The surface covered by this binder lay toward the N-terminal end of a thioredoxin from Cocleimonas. It combined strands, short helices and connecting loops, with acidic side chains scattered among hydrophobic ones. The binder was a nanobody, numbered here sequentially along its chain rather than by an antibody scheme, and the target is numbered the same way. All structures and binding effects described here were computed, and none was measured.

Target sequence: MNKVAELDEFTIHEVLSDLDGIALVFFSGPHCASCHHLKSLLNTEFKKFVDHFHDFAAFEIKADKAAALVNEFGVFHLPSMYLYNDGEFHCELHAEAITRKLIEAIELALTKPAEEEP

Starting nanobody: QVQLVESGGGLVQAGGSLRLSCAASGFISSHQYGAWYRQAPGKEREWVAAIGPKGGSTRYADSVKGRFTISRDNAKNTVYLQMNSLKPEDTAVYYCNVIYINWSIGSTQYWGQGTQVTVSA

Co-folded model of the target and the binder:
């Protein structure tokens, strides 16, 4: 079962702005092996994120289909990860696609003030 | 498993009205995003309207503003598209897209199979 819904330039604002909790959003491409790994990890290990963060959701933006978002976020590498907290942009997230490392990175990011949205 | 059942399409004369429904069967989430897209023959699928989980946030493509209204009935797990003042250029297959957010199992996305809307001159 896919636990990572796809967003595009028409849906991202309505979906994210109404969420309470943590949202991890990543850009992917069809020929990006690390993107496929990240998506697979989020699907198979989803329970660990929920057990840790309570309200957690993950979303994918396909860079080859959402050029407007790629330009808006200034995406130049894949996967590119972004964190939203209670409907507000929080930061770009830099971490290895390993469950423990992602959780630690999200925890650390949430101790810091929100960055300016790209 | 969640299945989306679209209904309400059909043949209508220009200037007429139709109401599309997108009913979800199965699991119900407290955070449900809904949208309508359409695809005319030989054209790419285009976005029409979107509604947020609580029903207060709506957006429309410029081509349908003032004529179409998206709404939802959370008790029935249904998203609606009221289409007024229909024009022949509104002729298309209309698709429902729903994102369910369940804090225990994640965000899942479903597409309906589509319902035909044909607007005759």
């Amino acid at each position: 079962m896919n636990k990572v819904a796809e967003l595009d330039e028409f849906t991202i604002h309505e979906v994210l702005s109404d969420l309470d909790g943590i949202a991890l959003v990543f850009f992917s491409g069809p020929h990006c092996a690390s993107c496929h790994h990240l998506k697979s990890l989020l699907n198979t290990e989803f329970k660990k994120f929920v057990d840790h963060f309570h309200d957690f959701a993950a979303f994918e933006i396909k860079a080859d289909k959402a050029a407007a978002l790629v330009n808006e976020f200034g995406v130049f590498h894949l996967p590119s990860m972004y964190l939203y907290n209670d409907g507000e942009f929080h930061c770009e997230l830099h971490a290895e696609a390993i469950t423990r490392k992602l959780i630690e990175a999200i925890e650390l990011a949430l101790t810091k003030p929100a960055e300016e949205e790209p | 498993q969640v299945q989306l059942v679209e209904s309400g399409g059909g043949l209508v004369q220009a200037g007429g009205s139709l109401r599309l429904s997108c009913a979800a069967s199965g699991f119900i989430s407290s955070h449900q995003y809904g949208a309508w897209y359409r695809q005319a023959p030989g054209k790419e699928r285009e976005w029409v309207a979107a509604i947020g989980p609580k029903g207060g946030s709506t957006r429309y493509a410029d081509s349908v503003k003032g004529r179409f209204t998206i709404s939802r009935d959370n008790a029935k797990n249904t998203v609606y598209l009221q289409m007024n003042s229909l024009k022949p250029e509104d002729t298309a297959v209309y698709y429902c897209n729903v994102i369910y957010i369940n804090w225990s199992i994640g965000s899942t996305q479903y597409w309906g199979q589509g319902t035909q809307v044909t607007v005759s001159a």

Each mutant was compared with the parent sequence, meaning the best design up to that point. The starting nanobody had no reliably predicted position on the target.

The first mutant changed the binder's Pro53 to Asn, in CDR2, and was expected to be a stronger binder than the start. The nanobody now settled into a defined position, with Asn53 hydrogen bonding to the target's Asp18. Proline has no hydrogen to donate, whereas an asparagine amide is a natural partner for a carboxylate. That bond may have helped, as may releasing the loop from proline's rigid ring. This mutant became the parent sequence.

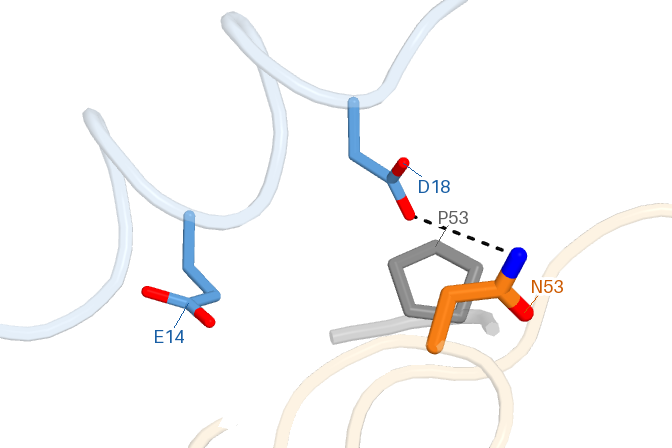
Pro53 to Asn near the target's Glu14 and Asp18, with the old side chain in gray, the new one in orange and target residues in blue. Dashes in these pictures mark polar contacts in a single prediction; the text follows the consensus of the predictions, so the two can differ.

Swapping the binder's Trp103 to Tyr, in CDR3, left the expected binding about the same. Tryptophan had rested against the target's Leu19, Asp20, Asp55 and Phe56. Tyrosine kept Leu19 and Asp55, gave up Phe56 and formed a hydrogen bond to the backbone of Asp20. The new polar contact plausibly offset the smaller ring surface. The parent sequence kept Trp103.

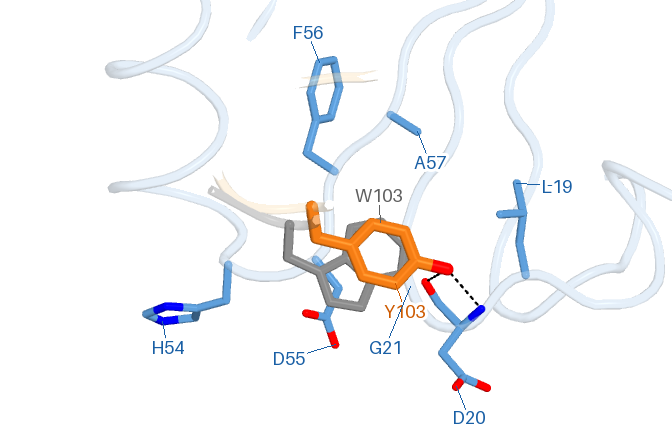
Trp103 to Tyr beside the target's Leu19, Asp20, Asp55 and Phe56.

With Ser57 to Tyr in CDR2, the nanobody was expected to be a weaker binder. Serine had only grazed the target's Glu14, and the mutant could not be placed with confidence. So faint a contact does not explain the loss, although a large ring may have been hard to accommodate there. Ser57 stayed.

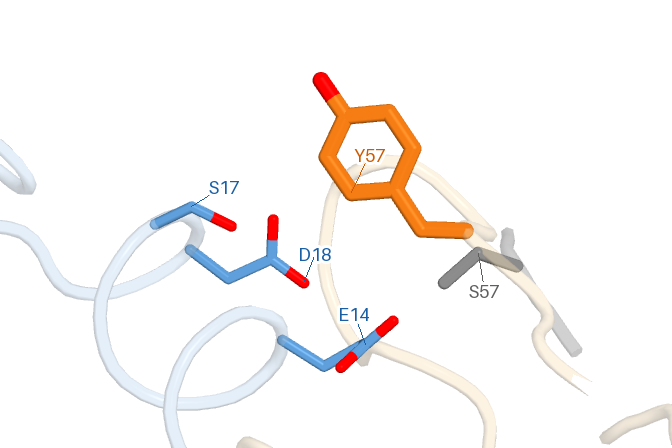
Ser57 to Tyr near the target's Glu14, Ser17 and Asp18.

The CDR3 swap Ser107 to Gly was expected to give a weaker binder. Serine had made backbone-to-backbone hydrogen bonds with the target's Lys3, Val4 and Ala5, bonded to the backbone of Lys3, Ala5 and Ala58 through its side chain, and leaned on Phe59. The glycine mutant had no dependable binding position. Glycine can still make backbone bonds, but it offers no side chain for packing and loosens the chain, which probably unsettled this stretch. The swap was dropped.

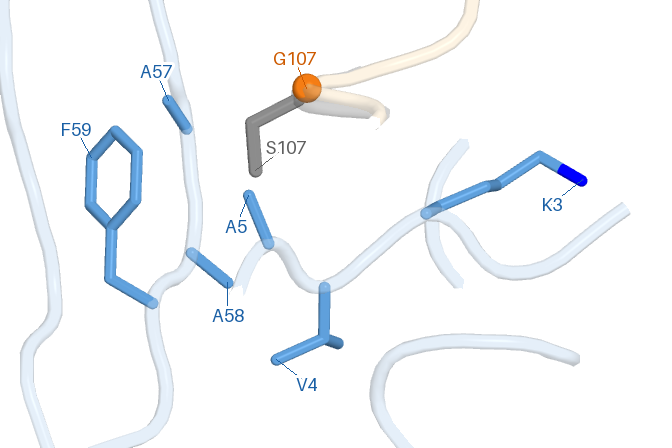
Ser107 to Gly alongside the target's Lys3, Val4, Ala5, Ala58 and Phe59.

Changing the binder's Tyr33 to Asp, in CDR1, produced what was expected to be a far weaker binder. Tyrosine had lain across the target's Glu14, Val15 and Asp18 and hydrogen bonded to Asp18. With aspartate, no reliable complex emerged. The likely problem was a charge where a largely nonpolar side chain had covered Val15, perhaps worsened by the acids on either side. The parent sequence was unchanged.

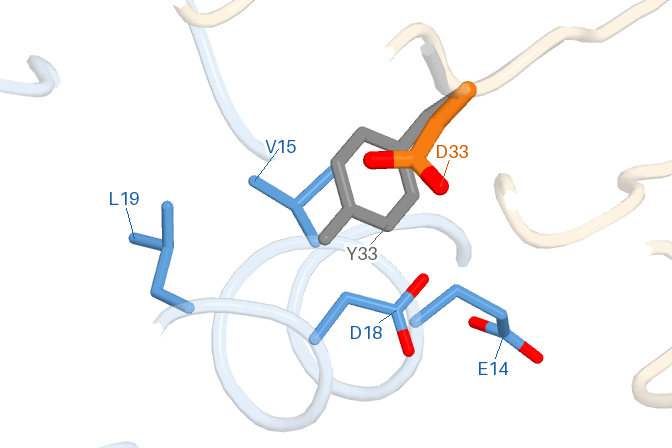
Tyr33 to Asp facing the target's Glu14, Val15, Asp18 and Leu19.

The next mutant combined Gly52 to Leu in CDR2 with Tyr110 to Leu in CDR3, and was expected to be a weaker binder. Gly52 had made no consistent contact, and Tyr110 had merely brushed the target's Met1. The mutant's placement was uncertain. These contacts offer no explanation, and neither swap can be blamed separately. Both were discarded.

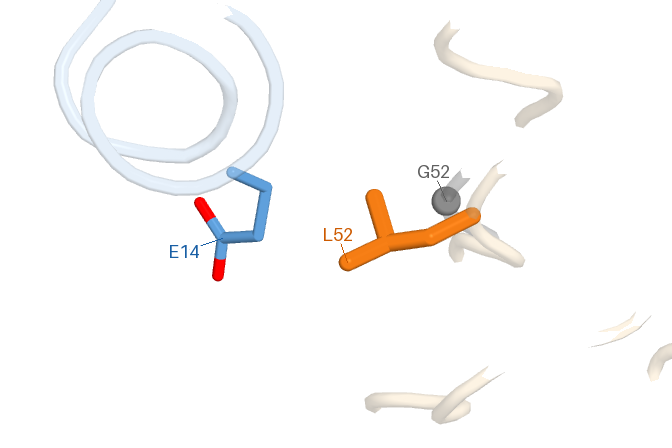
Gly52 to Leu near the target's Glu14.

A far weaker binder was expected from Ser107 to Lys in CDR3. Serine's bonds to the target's N-terminal backbone and its contact with Phe59 gave way to a complex that could not be modelled confidently. Where the two backbones ran so close, a long, charged side chain probably had no room. Together with the glycine result, this suggested a site for a small side chain, and the parent sequence retained serine.

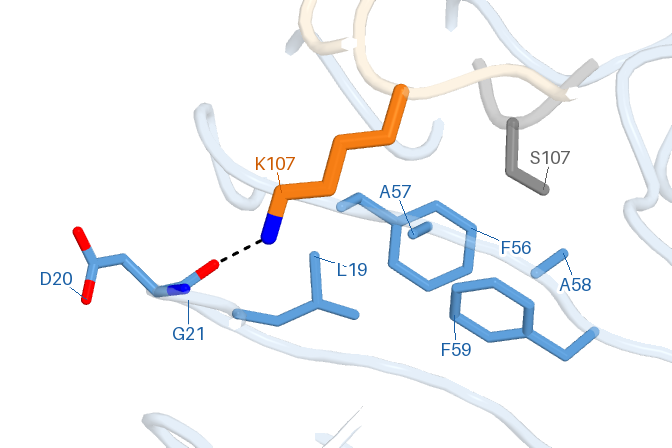
Ser107 to Lys near the target's Leu19, Asp20, Ala57, Ala58 and Phe59.

Ser107 to Ala and Thr108 to Gln, made together in CDR3, were expected to yield a stronger binder. Serine's hydrogen-bond network was replaced by alanine nestling against the target's Ala5 and Phe59. Threonine had lightly touched the target's Met1, Asn2, Lys3 and Ala5, while glutamine only skimmed Met1. Elsewhere, the binder's Tyr33 lost its hydrogen bond to the target's Asp18. The serine hydroxyl was evidently dispensable, and a methyl group may have suited this small nonpolar site, though the gain cannot be assigned to either swap. Both entered the parent sequence.

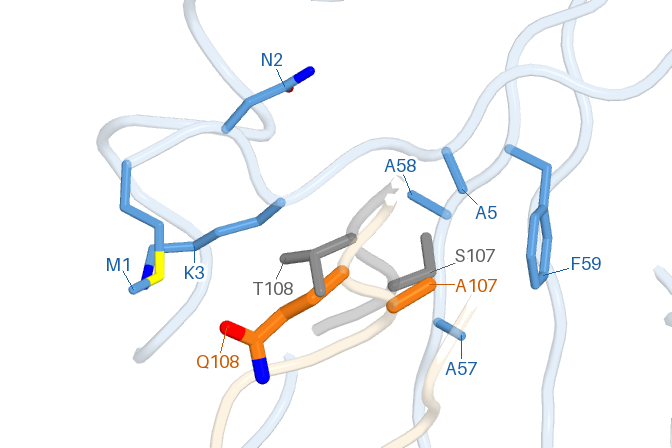
Ser107 to Ala and Thr108 to Gln beside the target's Met1, Asn2, Lys3, Ala5 and Phe59.

The mutant carrying Tyr33 to Leu in CDR1 was expected to be a stronger binder. Tyrosine had covered the target's Glu14, Val15 and Asp18, whereas leucine sat against Thr11 and Val15. Its neighbors also engaged: the binder's Gln32 pressed on the target's Val15 and bonded to its backbone, and the binder's Asn53 came to rest on the target's Asp18. A compact hydrophobic side chain apparently matched the methyl groups of threonine and valine while leaving room for nearby polar residues. Leu33 was carried forward.

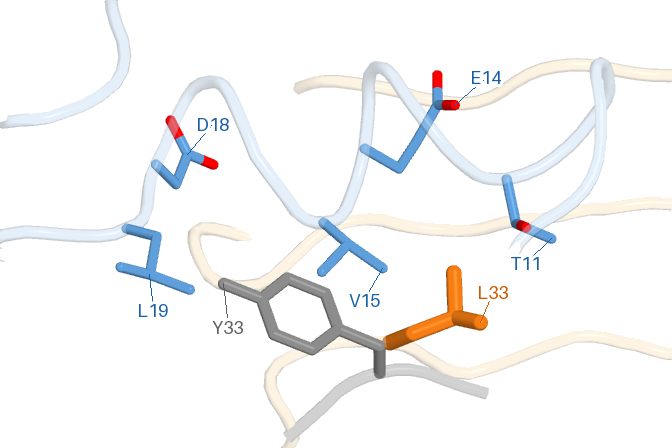
Tyr33 to Leu among the target's Thr11, Glu14, Val15 and Asp18.

At the same binder position, Leu33 to Lys was expected to make a far weaker binder. Leucine's contacts with the target's Thr11 and Val15 were lost along with any confident placement. Lysine might seem a good match for the target's nearby Glu14 and Asp18, but charges of both signs had now fared badly here. The site was probably too nonpolar and enclosed for either. Leu33 remained.

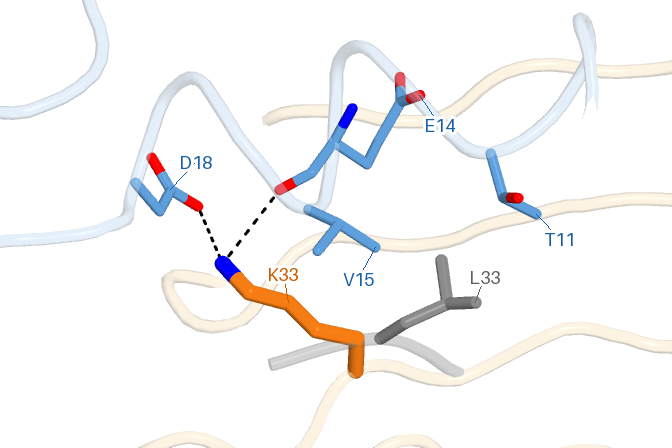
Leu33 to Lys near the target's Thr11, Glu14, Val15 and Asp18.

Pairing Gly52 to Phe in CDR2 with Ile101 to Val in CDR3 gave a mutant expected to be a stronger binder. Glycine had scarcely reached the target's Glu14 and Asp18, but phenylalanine spread over Thr11, Glu14 and Val15. Isoleucine had touched the target's Leu19 and Phe59, and valine kept only Leu19. The binder's Gln32 and Leu33 let go of the target's Val15, its Gln32 and Asn53 gained hydrogen bonds to the target's Asp18, and its Arg59 met the target's Phe10. A ring covering vacant surface is a plausible source of the gain, but the swaps were not separated. This mutant became the parent sequence.

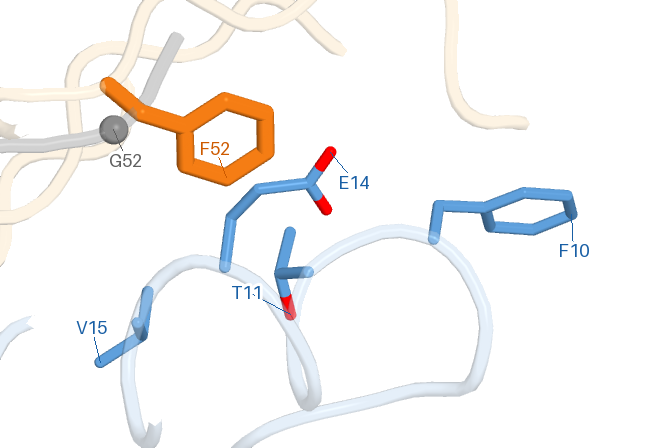
Gly52 to Phe against the target's Phe10, Thr11, Glu14 and Val15.

Trp103 to Tyr together with Gln108 to Gly, both in CDR3, was expected to give a weaker binder. Tryptophan by now spanned the target's Leu19, Asp20, Gly21, Asp55, Phe56 and Ala57. Tyrosine retained Asp55 and Phe56 and bonded to the backbone of Asp20. Glutamine had hydrogen bonded to the backbone of the target's Asn2, while glycine made no lasting contact. The tyrosine swap had been neutral in an earlier parent sequence, which casts suspicion on the glycine, but tryptophan also had more to lose here. Neither swap was kept.

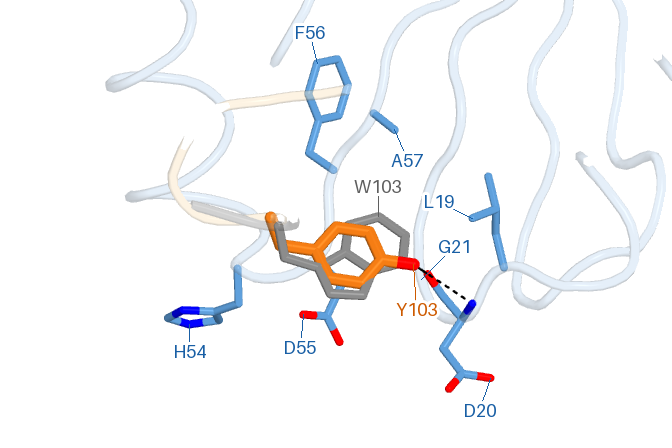
Trp103 to Tyr beside the target's Leu19, Asp20, Gly21, Asp55, Phe56 and Ala57.

After the CDR3 swap Gln109 to Asn, the nanobody was expected to be a far weaker binder. Glutamine had lain along the target's Ala5 and Glu6 and bonded to the Glu6 backbone. Asparagine kept that bond and the Ala5 contact, but no longer lay against Glu6. Across the interface, the binder's Gln32 and Asn53 lost their bonds to the target's Asp18, and Gln32 left the target's Leu19. New contacts formed from the binder's Leu33, Lys54 and Ala107 to the target's Val15, Asp18 and Ala5, respectively. An amide one carbon shorter may have shifted the whole nanobody, though the local change hardly explains so large a loss. Gln109 stayed.

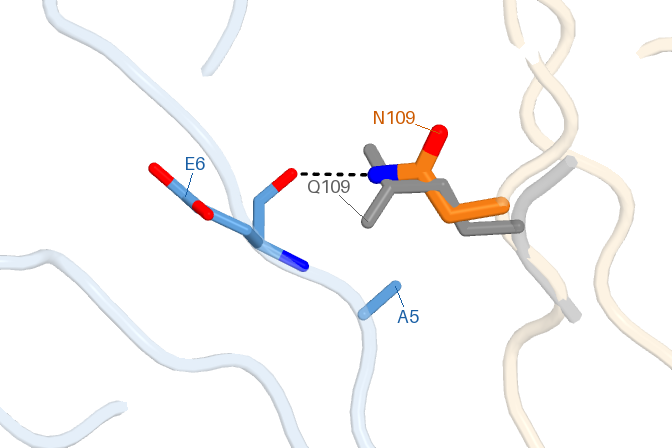
Gln109 to Asn next to the target's Ala5 and Glu6.

A mutant with Leu33 to Tyr in CDR1 and Ser57 to Gln in CDR2 was expected to be a far weaker binder. Leucine had touched the target's Thr11, and tyrosine touched Val15 instead. Glutamine, like serine, only grazed the target's Glu14. The binder's Gln32 lost its bond to the target's Asp18, and its Ile99 left the target's Ala5. Tyrosine may have crowded the surface now occupied by the binder's Phe52, but enlarging position 57 had also been unfavorable before, so either swap could have contributed. The parent sequence stood.

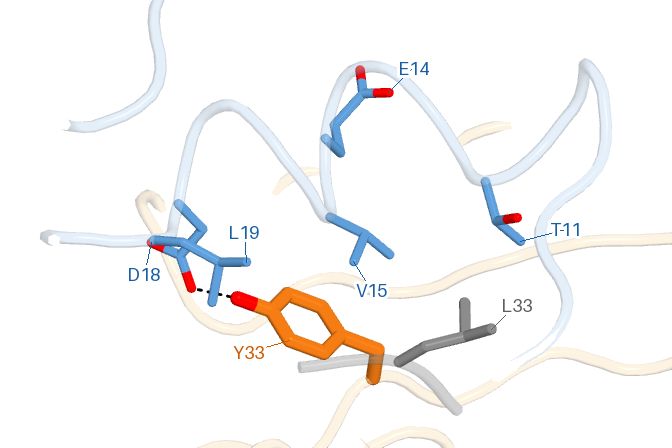
Leu33 to Tyr near the target's Thr11, Glu14, Val15 and Asp18.

With Phe52 to Leu in CDR2, a far weaker binder was expected. Phenylalanine had covered the target's Thr11, Glu14 and Val15, whereas leucine lay against Glu14 and Asp18. The binder's Gln32 and Asn53 lost their bonds to the target's Asp18, and its Arg59 moved from the target's Phe10 to Glu14. The binder's Leu33 regained the target's Val15 and its Lys54 formed a salt bridge with the target's Asp20, but these did not compensate. This single swap suggested that the broad, flat ring mattered beyond hydrophobicity alone. Phe52 was retained.

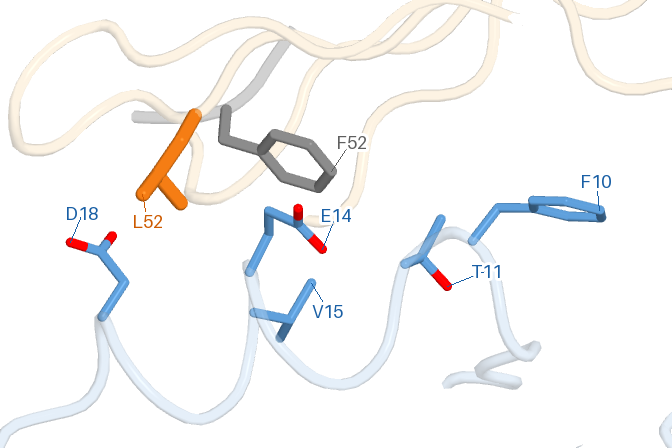
Phe52 to Leu near the target's Phe10, Thr11, Glu14, Val15 and Asp18.

Swapping Lys54 to Asp in CDR2 was expected to leave the nanobody about as strong a binder as before. Lysine had bonded to the backbone of the target's Ser17 and rested on Asp18. Aspartate had no persistent contact, and the binder's Gln32 again lost its bond to the target's Asp18. Position 54 was probably exposed enough for an acid to stay clear of the target. The result also cautions against blaming earlier losses on the Gln32 bond alone. The parent sequence kept Lys54.

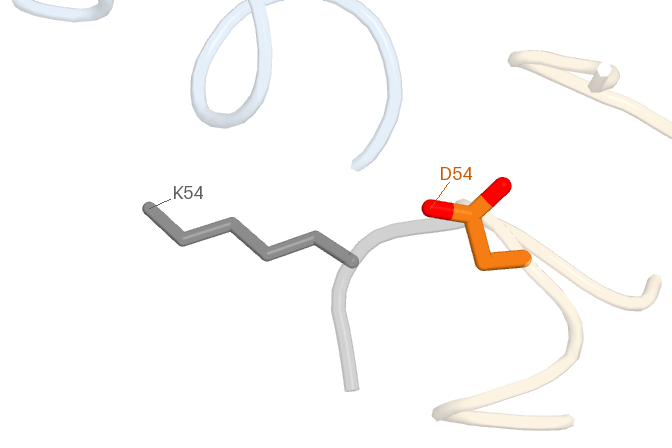
Lys54 to Asp, with the old binder overlaid on the new pose and no target residue near enough to be drawn.

The best design overall therefore carried Tyr33 to Leu, Gly52 to Phe, Pro53 to Asn, Ile101 to Val, Ser107 to Ala and Thr108 to Gln. It was expected to be a far stronger binder than the starting nanobody, and its interface was predicted with confidence.

Final nanobody: QVQLVESGGGLVQAGGSLRLSCAASGFISSHQLGAWYRQAPGKEREWVAAIFNKGGSTRYADSVKGRFTISRDNAKNTVYLQMNSLKPEDTAVYYCNVIYVNWSIGAQQYWGQGTQVTVSA

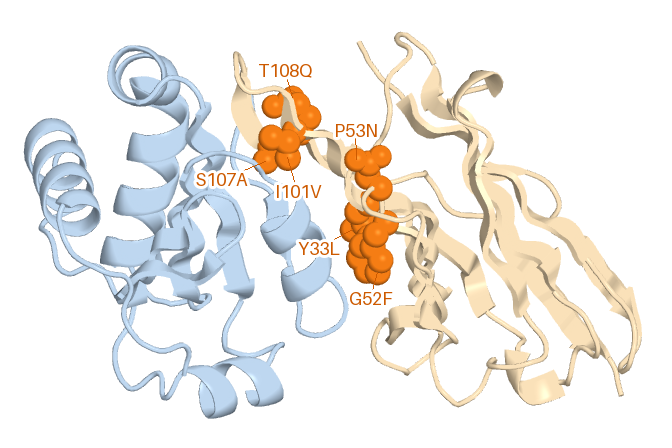
The whole final complex, with the target in pale blue, the binder in pale orange and the side chains that differ from the start as orange spheres.

Around the target's Thr11, Glu14 and Val15, the predictions favored an aromatic ring at binder position 52, a compact hydrophobic residue at 33, and an amide at 53 to bond with the target's Asp18. Supporting contacts, never varied, included the binder's Gln32 with the target's Asp18 and Leu19, Tyr37 with the target's Asp8, Trp47 with the target's Phe10, and an Arg59 salt bridge to the target's Glu14.

In CDR3, the predictions favored a large aromatic residue at 103 over the target's Leu19 to Gly21 and Asp55 to Ala57. They favored a small side chain at 107, where alanine in the final model touched the target's Phe59 and paired with the backbone of its Lys3. Glutamines at 108 and 109 reached the backbone of the target's Asn2 and Glu6, with firmer evidence for 109.

The predictions disfavored either charge at binder position 33, leucine at 52, tyrosine at 57, glycine or lysine at 107, and a shortened amide at 109. Despite the target's many acidic residues, they rewarded close-fitting nonpolar surfaces and well-placed neutral hydrogen-bond donors, and gave no support to simply adding positive charge.